Designing a minibinder against an F5/8 type C domain

The target is an F5/8 type C domain-containing protein from Streptosporangium canum.

Target sequence: MNKQELRVPVRVQEPPAKGPGDNVALGEQAFASSAHGNFPVCGGVDGNKDHAQWGTRTGWNDATPTIFPDSYGVRFPTPQRIDQVELLTIDSAGSPATRFGVKDWDVQVLTDGQWQTVAQVRGNTAGLVTSQFAATTAEAVQVVIYASNDARYSRIMELEVRGA

Starting binder: QELTFKSPEARIEYDRLDRIAERIDRRLQEIGEAGEAAEGNPEEQARYDAEFKALYAVEQAVFEQMDALLQ

Computed backbone of the complex, before any changes:
């Protein structure tokens, strides 16, 4: 439970059950290596993909500039069968992914209490990267980020995980 | 990480800007905390959000100046 739920609940009612094709990460409990001010941990799974709102309590920006690796993830209340992770990094005219986006990361799933790497992205300059992998039942998903294009922050607008 | 500078003077300027960036980073964290503490007061939160966004852009400009000193 993050401190946003302790002060003001971010989920006001139980959502419908999620299934194949759905974003199973949406609104679930996020975790991170660190989180900068105005980038609450839940900001990367809040469903807000509006780049104009970057820095206004949505998106995730780490709090350890120039220090890698960084990590960002989501824990499911029950294990989910998944086959795809979509990472939307910062990518706007004023903040293009080629300059400010995440560059190198591993996509990991937690199965039977152990992290497994299911995809690796290296040299990214795109705003949206889709990682497809053999369907697996996972307790959690994370990205472990080894570099960003400006070598300062790791920035995620939204992390989505697809039900299989 | 091993950095290579355009000159010894560039290294000195880089270190100066890095200290400025560190101070900005601490202020950004304070503004974020103040905005969180202002939960329930949307006008106050909006003012902190505007301040954060402006200072975040300043930090990015400082980083850009630092990058220009590297080889």
């Amino acid at each position: 439970m993050n401190k946003q739920e302790l002060r003001v609940p971010v989920r006001v009612q139980e959502p419908p059950a999620k299934g194949p094709g759905d974003n199973v990460a949406l609104g679930e409990q996020a975790f991170a290596s660190s989180a900068h001010g105005n980038f609450p941990v839940c900001g990367g799974v809040d469903g807000n993909k509006d780049h104009a709102q970057w820095g206004t309590r949505t998106g995730w920006n780490d709090a350890t500039p120039t220090i890698f690796p960084d990590s960002y993830g989501v824990r499911f209340p029950t294990p989910q069968r998944i086959d795809q992770v979509e990472l939307l990094t910062i990518d706007s005219a004023g903040s293009p992914a080629t300059r400010f986006g995440v560059k190198d990361w591993d996509v990991q799933v937690l199965t039977d209490g152990q992290w497994q790497t299911v995809a690796q992205v290296r040299g990214n300059t795109a705003g949206l990267v889709t990682s497809q992998f053999a369907a697996t039942t996972a307790e959690a998903v994370q990205v472990v980020i080894y570099a960003s294009n400006d070598a300062r922050y790791s920035r995620i607008m939204e992390l989505e995980v697809r039900g299989a | 990480q091993e950095l290579t500078f355009k000159s010894p003077e560039a290294r000195i300027e880089y270190d100066r800007l890095d200290r400025i960036a560190e101070r900005i980073d601490r202020r950004l964290q304070e503004i974020g905390e103040a905005g969180e503490a202002a939960e329930g007061n949307p006008e106050e939160q909006a003012r902190y959000d505007a301040e954060f966004k402006a200072l975040y852009a300043v930090e990015q400009a400082v980083f850009e100046q630092m990058d220009a000193l590297l080889q």

All structures and outcomes here come from computation, and none has been measured in an experiment.

We begin with Y14W/Q29E/Y56F/F63L, which is predicted to diminish binding greatly. The variant has no reliable placement on the target. In the starting binder, Y56 on helix 2 lies against target F39, W54 and N61 and hydrogen-bonds to W54, N61 and R155. Phenylalanine keeps the ring but lacks the hydroxyl, a plausible cost, though F63L also removes a ring from target R152 and Y153.

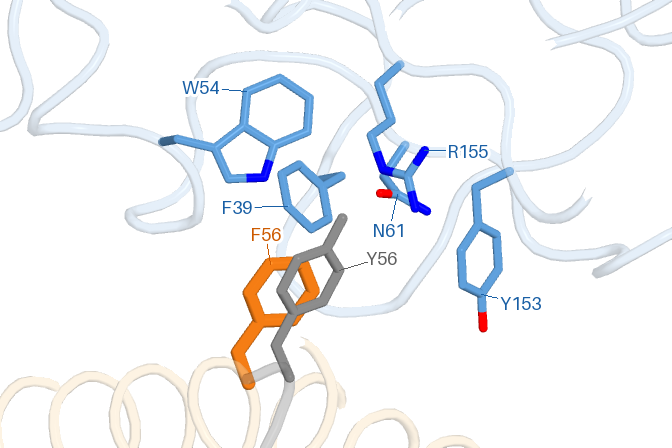
Y56F near target F39, W54, N61, Y153 and R155, with the old side chain gray, the new one orange and target residues blue. Dashes in these pictures mark polar contacts in a single prediction; the description keeps to bonds found in a majority of the models.

For F52W/Q60N/D67K, we'd expect much weaker binding than the running best's, still the starting design. Binder F52 rests on the target loop G37, N38 and F39; the bulkier tryptophan trades G37 for G55. N60 reaches target F100 but lacks the glutamine's hydrogen bond to R155, and K67 reverses a charge, losing the salt bridge to target R152.

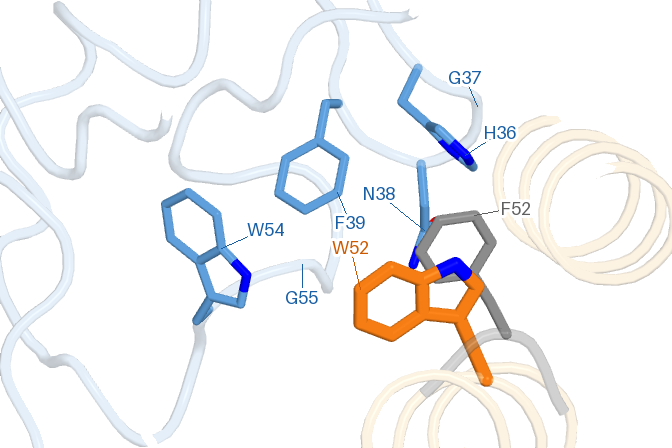
F52W beside target H36, G37, N38, F39, W54 and G55.

With D25N/L28V/F52I/D67E, the binder is predicted to hold the target far less firmly. Its position becomes uncertain. On helix 1, D25 hydrogen-bonds to target H36 and Y153, while L28 leans on H36. Removing the charge from one and shortening the other may loosen this patch, just as position 52 loses its ring.

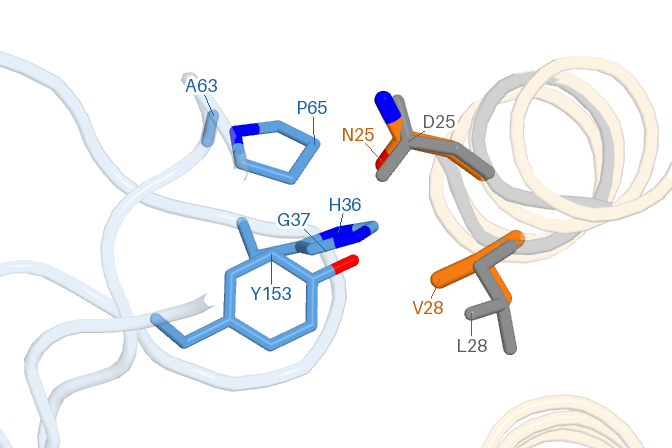
D25N/L28V laid onto the earlier pose, near target H36, G37, A63, P65 and Y153.

Next is E36M/A37G/Q45K/F52L, which sharply reduces predicted binding. No dependable complex emerges. Binder E36 and A37 have little or no target contact, but Q45 lies against target R57, where lysine could be repelled. Leucine at 52 also offers the target loop less flat surface than phenylalanine.

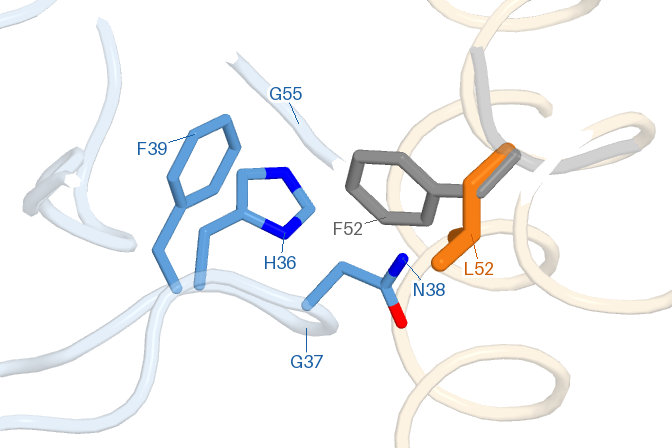
F52L laid onto the earlier pose, near target H36, G37, N38, F39 and G55.

The L28E/D49E/K53E variant is expected to bind far more weakly than the running best. The model cannot settle on an arrangement. Binder D49 hydrogen-bonds to target N38, touches T56 and forms a salt bridge with R57, a geometry that the longer glutamate may not fit. The other substitutions put acids where binder K53 bonds to the backbone of target A52 and L28 meets H36.

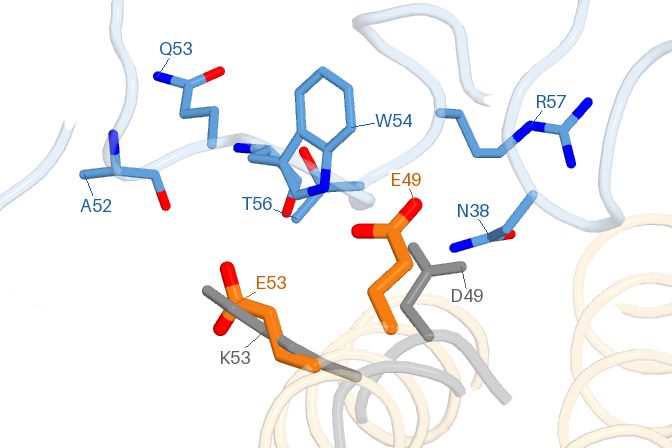
D49E/K53E near target N38, A52, Q53, W54, T56 and R57.

With D25E/L28T/Q45G/D49P, the modelled hold on the target is much looser. There is no trustworthy pose to inspect. Glycine and proline remove the side chains with which binder Q45 and D49 meet target R57, and both tend to destabilize helices. Two of the binder's partners for target H36 change as well.

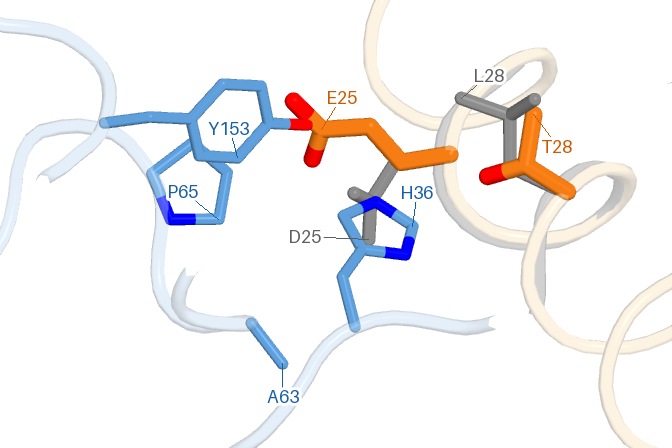
D25E/L28T laid onto the earlier pose, near target H36, A63, P65 and Y153.

Now consider E44L/Q60N/E64V/M66Q, which enhances predicted binding. On helix 2, N60 keeps the hydrogen bond to target R155 and adds contact with F100. V64 settles against target R99, which the glutamate only grazed, and Q66 hydrogen-bonds to target R152, which the methionine hardly reached. L44 makes no steady target contact. The gain plausibly comes from this broader interface, though no single substitution can be credited; Q60N also appeared in a much weaker design. All four are carried forward in the new running best.

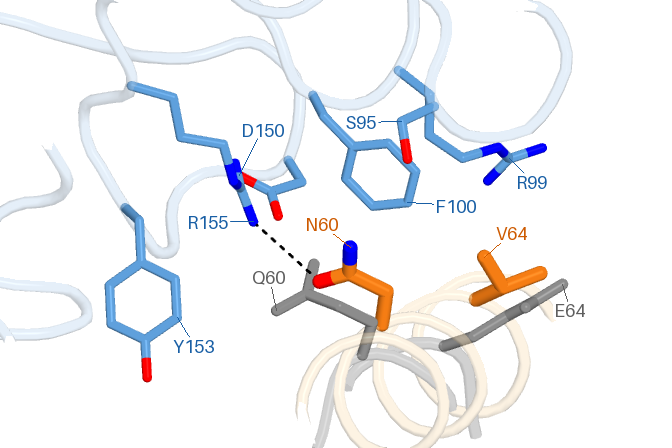
Q60N/E64V near target S95, R99, F100, D150, Y153 and R155.

For L28N/Y56R/F63M, we'd expect binding far below the running best's. The binder finds no convincing position. Arginine at 56 gives up the ring that meets target F39 and W54 and could bring positive charge near R155. The binder's hydrophobic contacts with target H36, R152 and Y153 are altered too.

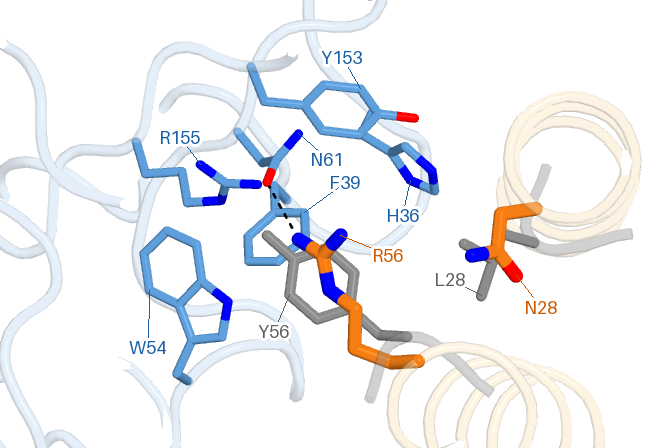
Y56R/L28N near target H36, F39, W54, N61, Y153 and R155.

With L28I/F63L/D67E, the binder's predicted grip is much weaker. I28 still meets target H36, but L63 exchanges target Y153 for F100, and E67 pairs with target R99 instead of R152. Binder D18 and D25 now pair with R152, and D25 loses its hydrogen bond to H36. These conservative substitutions seem to shift the binder, and the new salt bridges do not compensate.

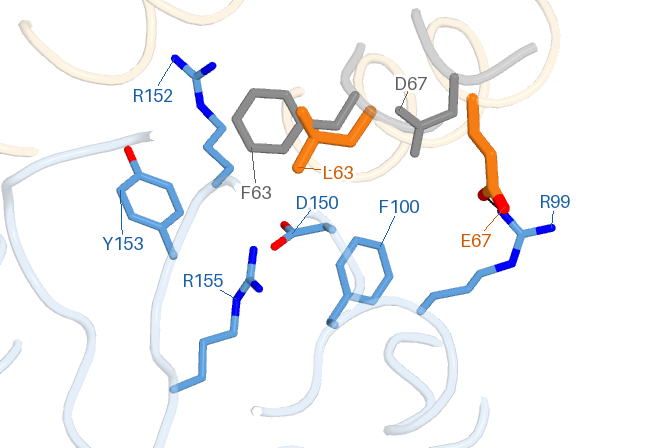
F63L/D67E near target R99, F100, D150, R152, Y153 and R155.

We turn to E36L/K53P/E59Q/N60D, which diminishes predicted binding. Several contacts look favorable: L36 reaches target P40 and R57, Q59 keeps the hydrogen bond to Y153, and D60 forms a salt bridge with R155. However, P53 loses the bond to the backbone of target A52, and a proline within helix 2 may distort it enough to outweigh those gains.

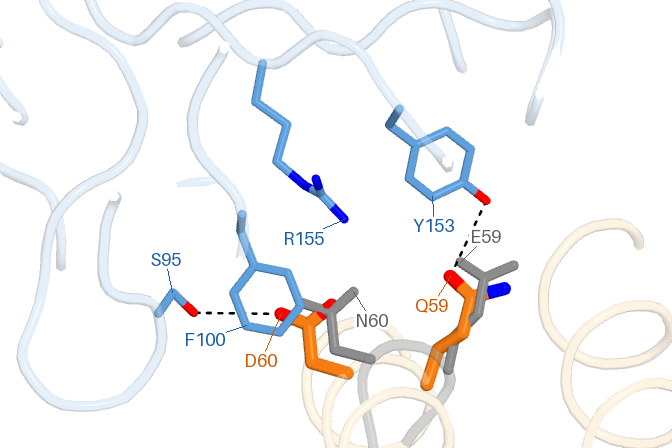
N60D/E59Q near target S95, F100, Y153 and R155.

For Y14K/Q29S/N60E/F63K, expected binding is weaker than the running best's. Serine at 29 scarcely reaches target H36, to which the glutamine hydrogen-bonds. E60 bonds to target S95 instead of R155, and K63 leaves target R152 and Y153 for F100 and D150. Binder D67 also loses its salt bridge, so the cost may lie in releasing both R152 and R155.

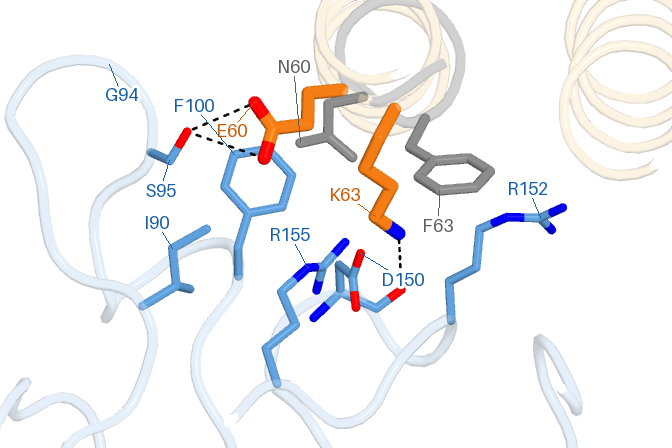
F63K/N60E near target I90, G94, S95, F100, D150, R152 and R155.

With Q29R/F52M/Q66R, the binder is modelled to hold on far less firmly. Its placement is unresolved. In the running best, F52 covers target H36 through F39 as well as G55, a surface that flexible methionine may fit poorly. Arginine at 66 also replaces a hydrogen-bond partner of target R152 with a like charge.

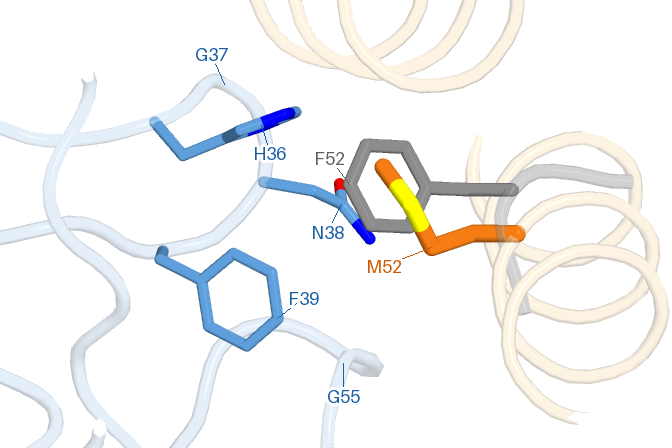
F52M beside target H36, G37, N38, F39 and G55.

Here D49I/E59I/F63L/Q66S is examined, and predicted binding falls steeply. No credible complex forms. Isoleucine at 49 cannot make the aspartate's polar bonds to target N38 and R57. The other three substitutions all change residues facing target R152 or Y153, so their effects cannot be separated.

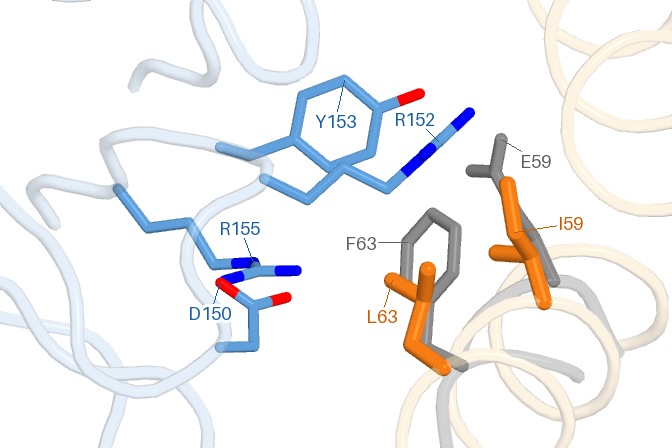
F63L/E59I near target D150, R152, Y153 and R155.

For L28M/F52L/F63Y/D67F, we'd expect much weaker binding than the running best's. M28 still touches target H36, but L52 retains only N38 from the phenylalanine's broad footprint. Y63 moves to target N149 and D150, and F67 loses the salt bridge to R152. Even the unchanged binder Y56 loses its contact with F39 and its bond to W54, suggesting that the whole interface slips.

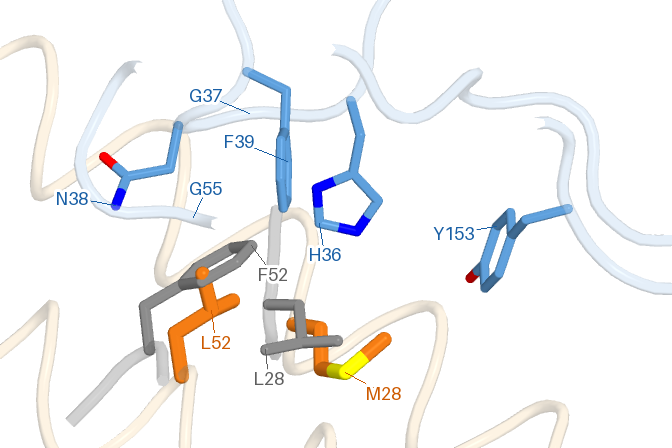
F52L/L28M near target H36, G37, N38, F39, G55 and Y153.

With L28V/E36K/Y56F, the predicted hold is far looser. The model gives no secure pose. Binder F63 is intact this time, which adds to the suspicion that the Y56 hydroxyl matters. Still, valine shortens the reach toward target H36, and position 36 of the binder reverses its charge.

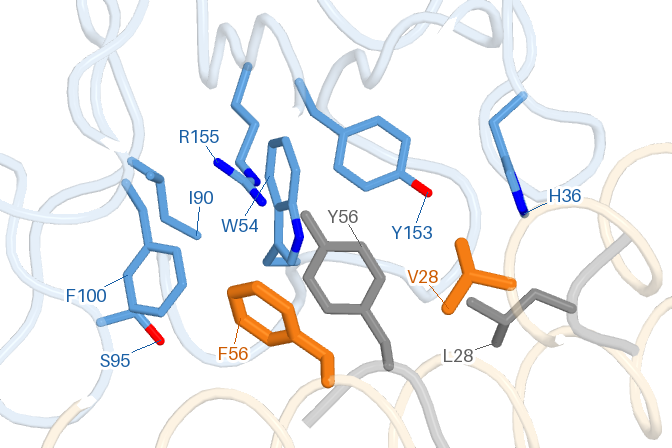
Y56F/L28V near target H36, W54, I90, S95, F100, Y153 and R155.

Here D15E/E22K/E59I is examined, and it enhances predicted binding. Binder positions 15 and 22 have no steady target contact before or after. I59 gives up the glutamate's hydrogen bond to target Y153 but stays against that residue, and binder Y56 now touches it too. A hydrophobic neighbor may suit the tyrosine ring, although E59I is never tested alone and also appeared in a much weaker design. All three substitutions are kept.

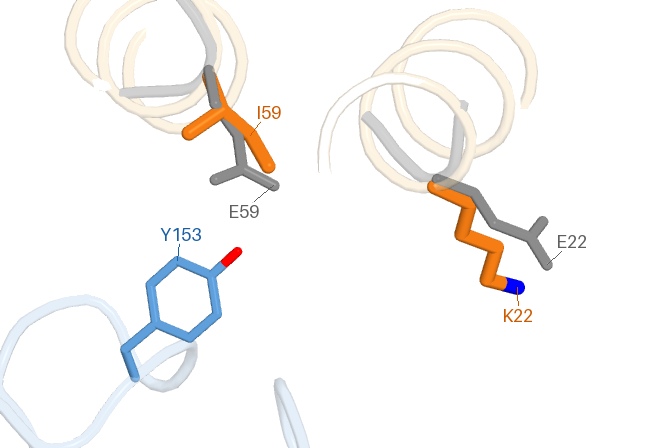
E59I/E22K, with target Y153 drawn.

This design is the best overall, with a confidently modelled interface and predicted binding far stronger than the start's. It carries D15E/E22K/E44L/E59I/Q60N/E64V/M66Q.

Final binder: QELTFKSPEARIEYERLDRIAKRIDRRLQEIGEAGEAAEGNPELQARYDAEFKALYAVINAVFVQQDALLQ

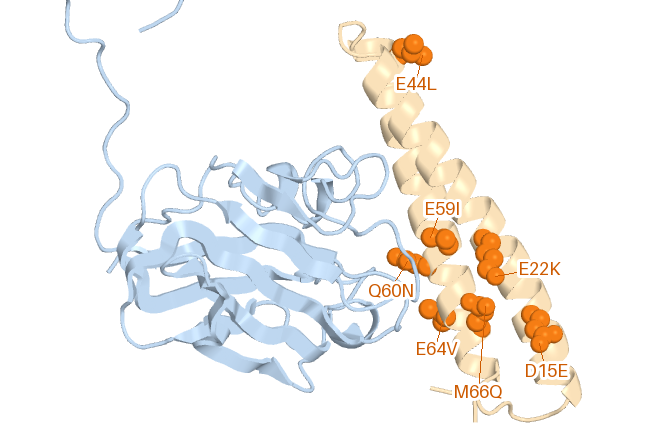
The whole final complex, with the target pale blue, the binder pale orange and side chains that differ from the start as orange spheres.

What does this target want? Substitutions always come in groups, so each preference is an inference. The predictions favor three aromatic residues on binder helix 2: F52 over the target's G37 to F39 loop, Y56 with its ring against F39 and W54 and its hydroxyl available for hydrogen bonds, and F63 against R152 and Y153. Around them they favor short acids: D25 for target H36 and Y153, D49 for N38 and R57, and D67 for R152. Binder L28 and Q29 support the contact with H36, Q45 meets R57, and K53 bonds to the backbone of A52.

The favored changes lie further along helix 2, with hydrophobic I59 and V64 against target Y153 and R99, and neutral amides N60 and Q66 bonding to R155 and R152. The predictions argue against replacing the three aromatics or L28, even conservatively, lengthening the aspartates at 25, 49 and 67, putting positive charges opposite the target's arginines, and placing proline in helix 2.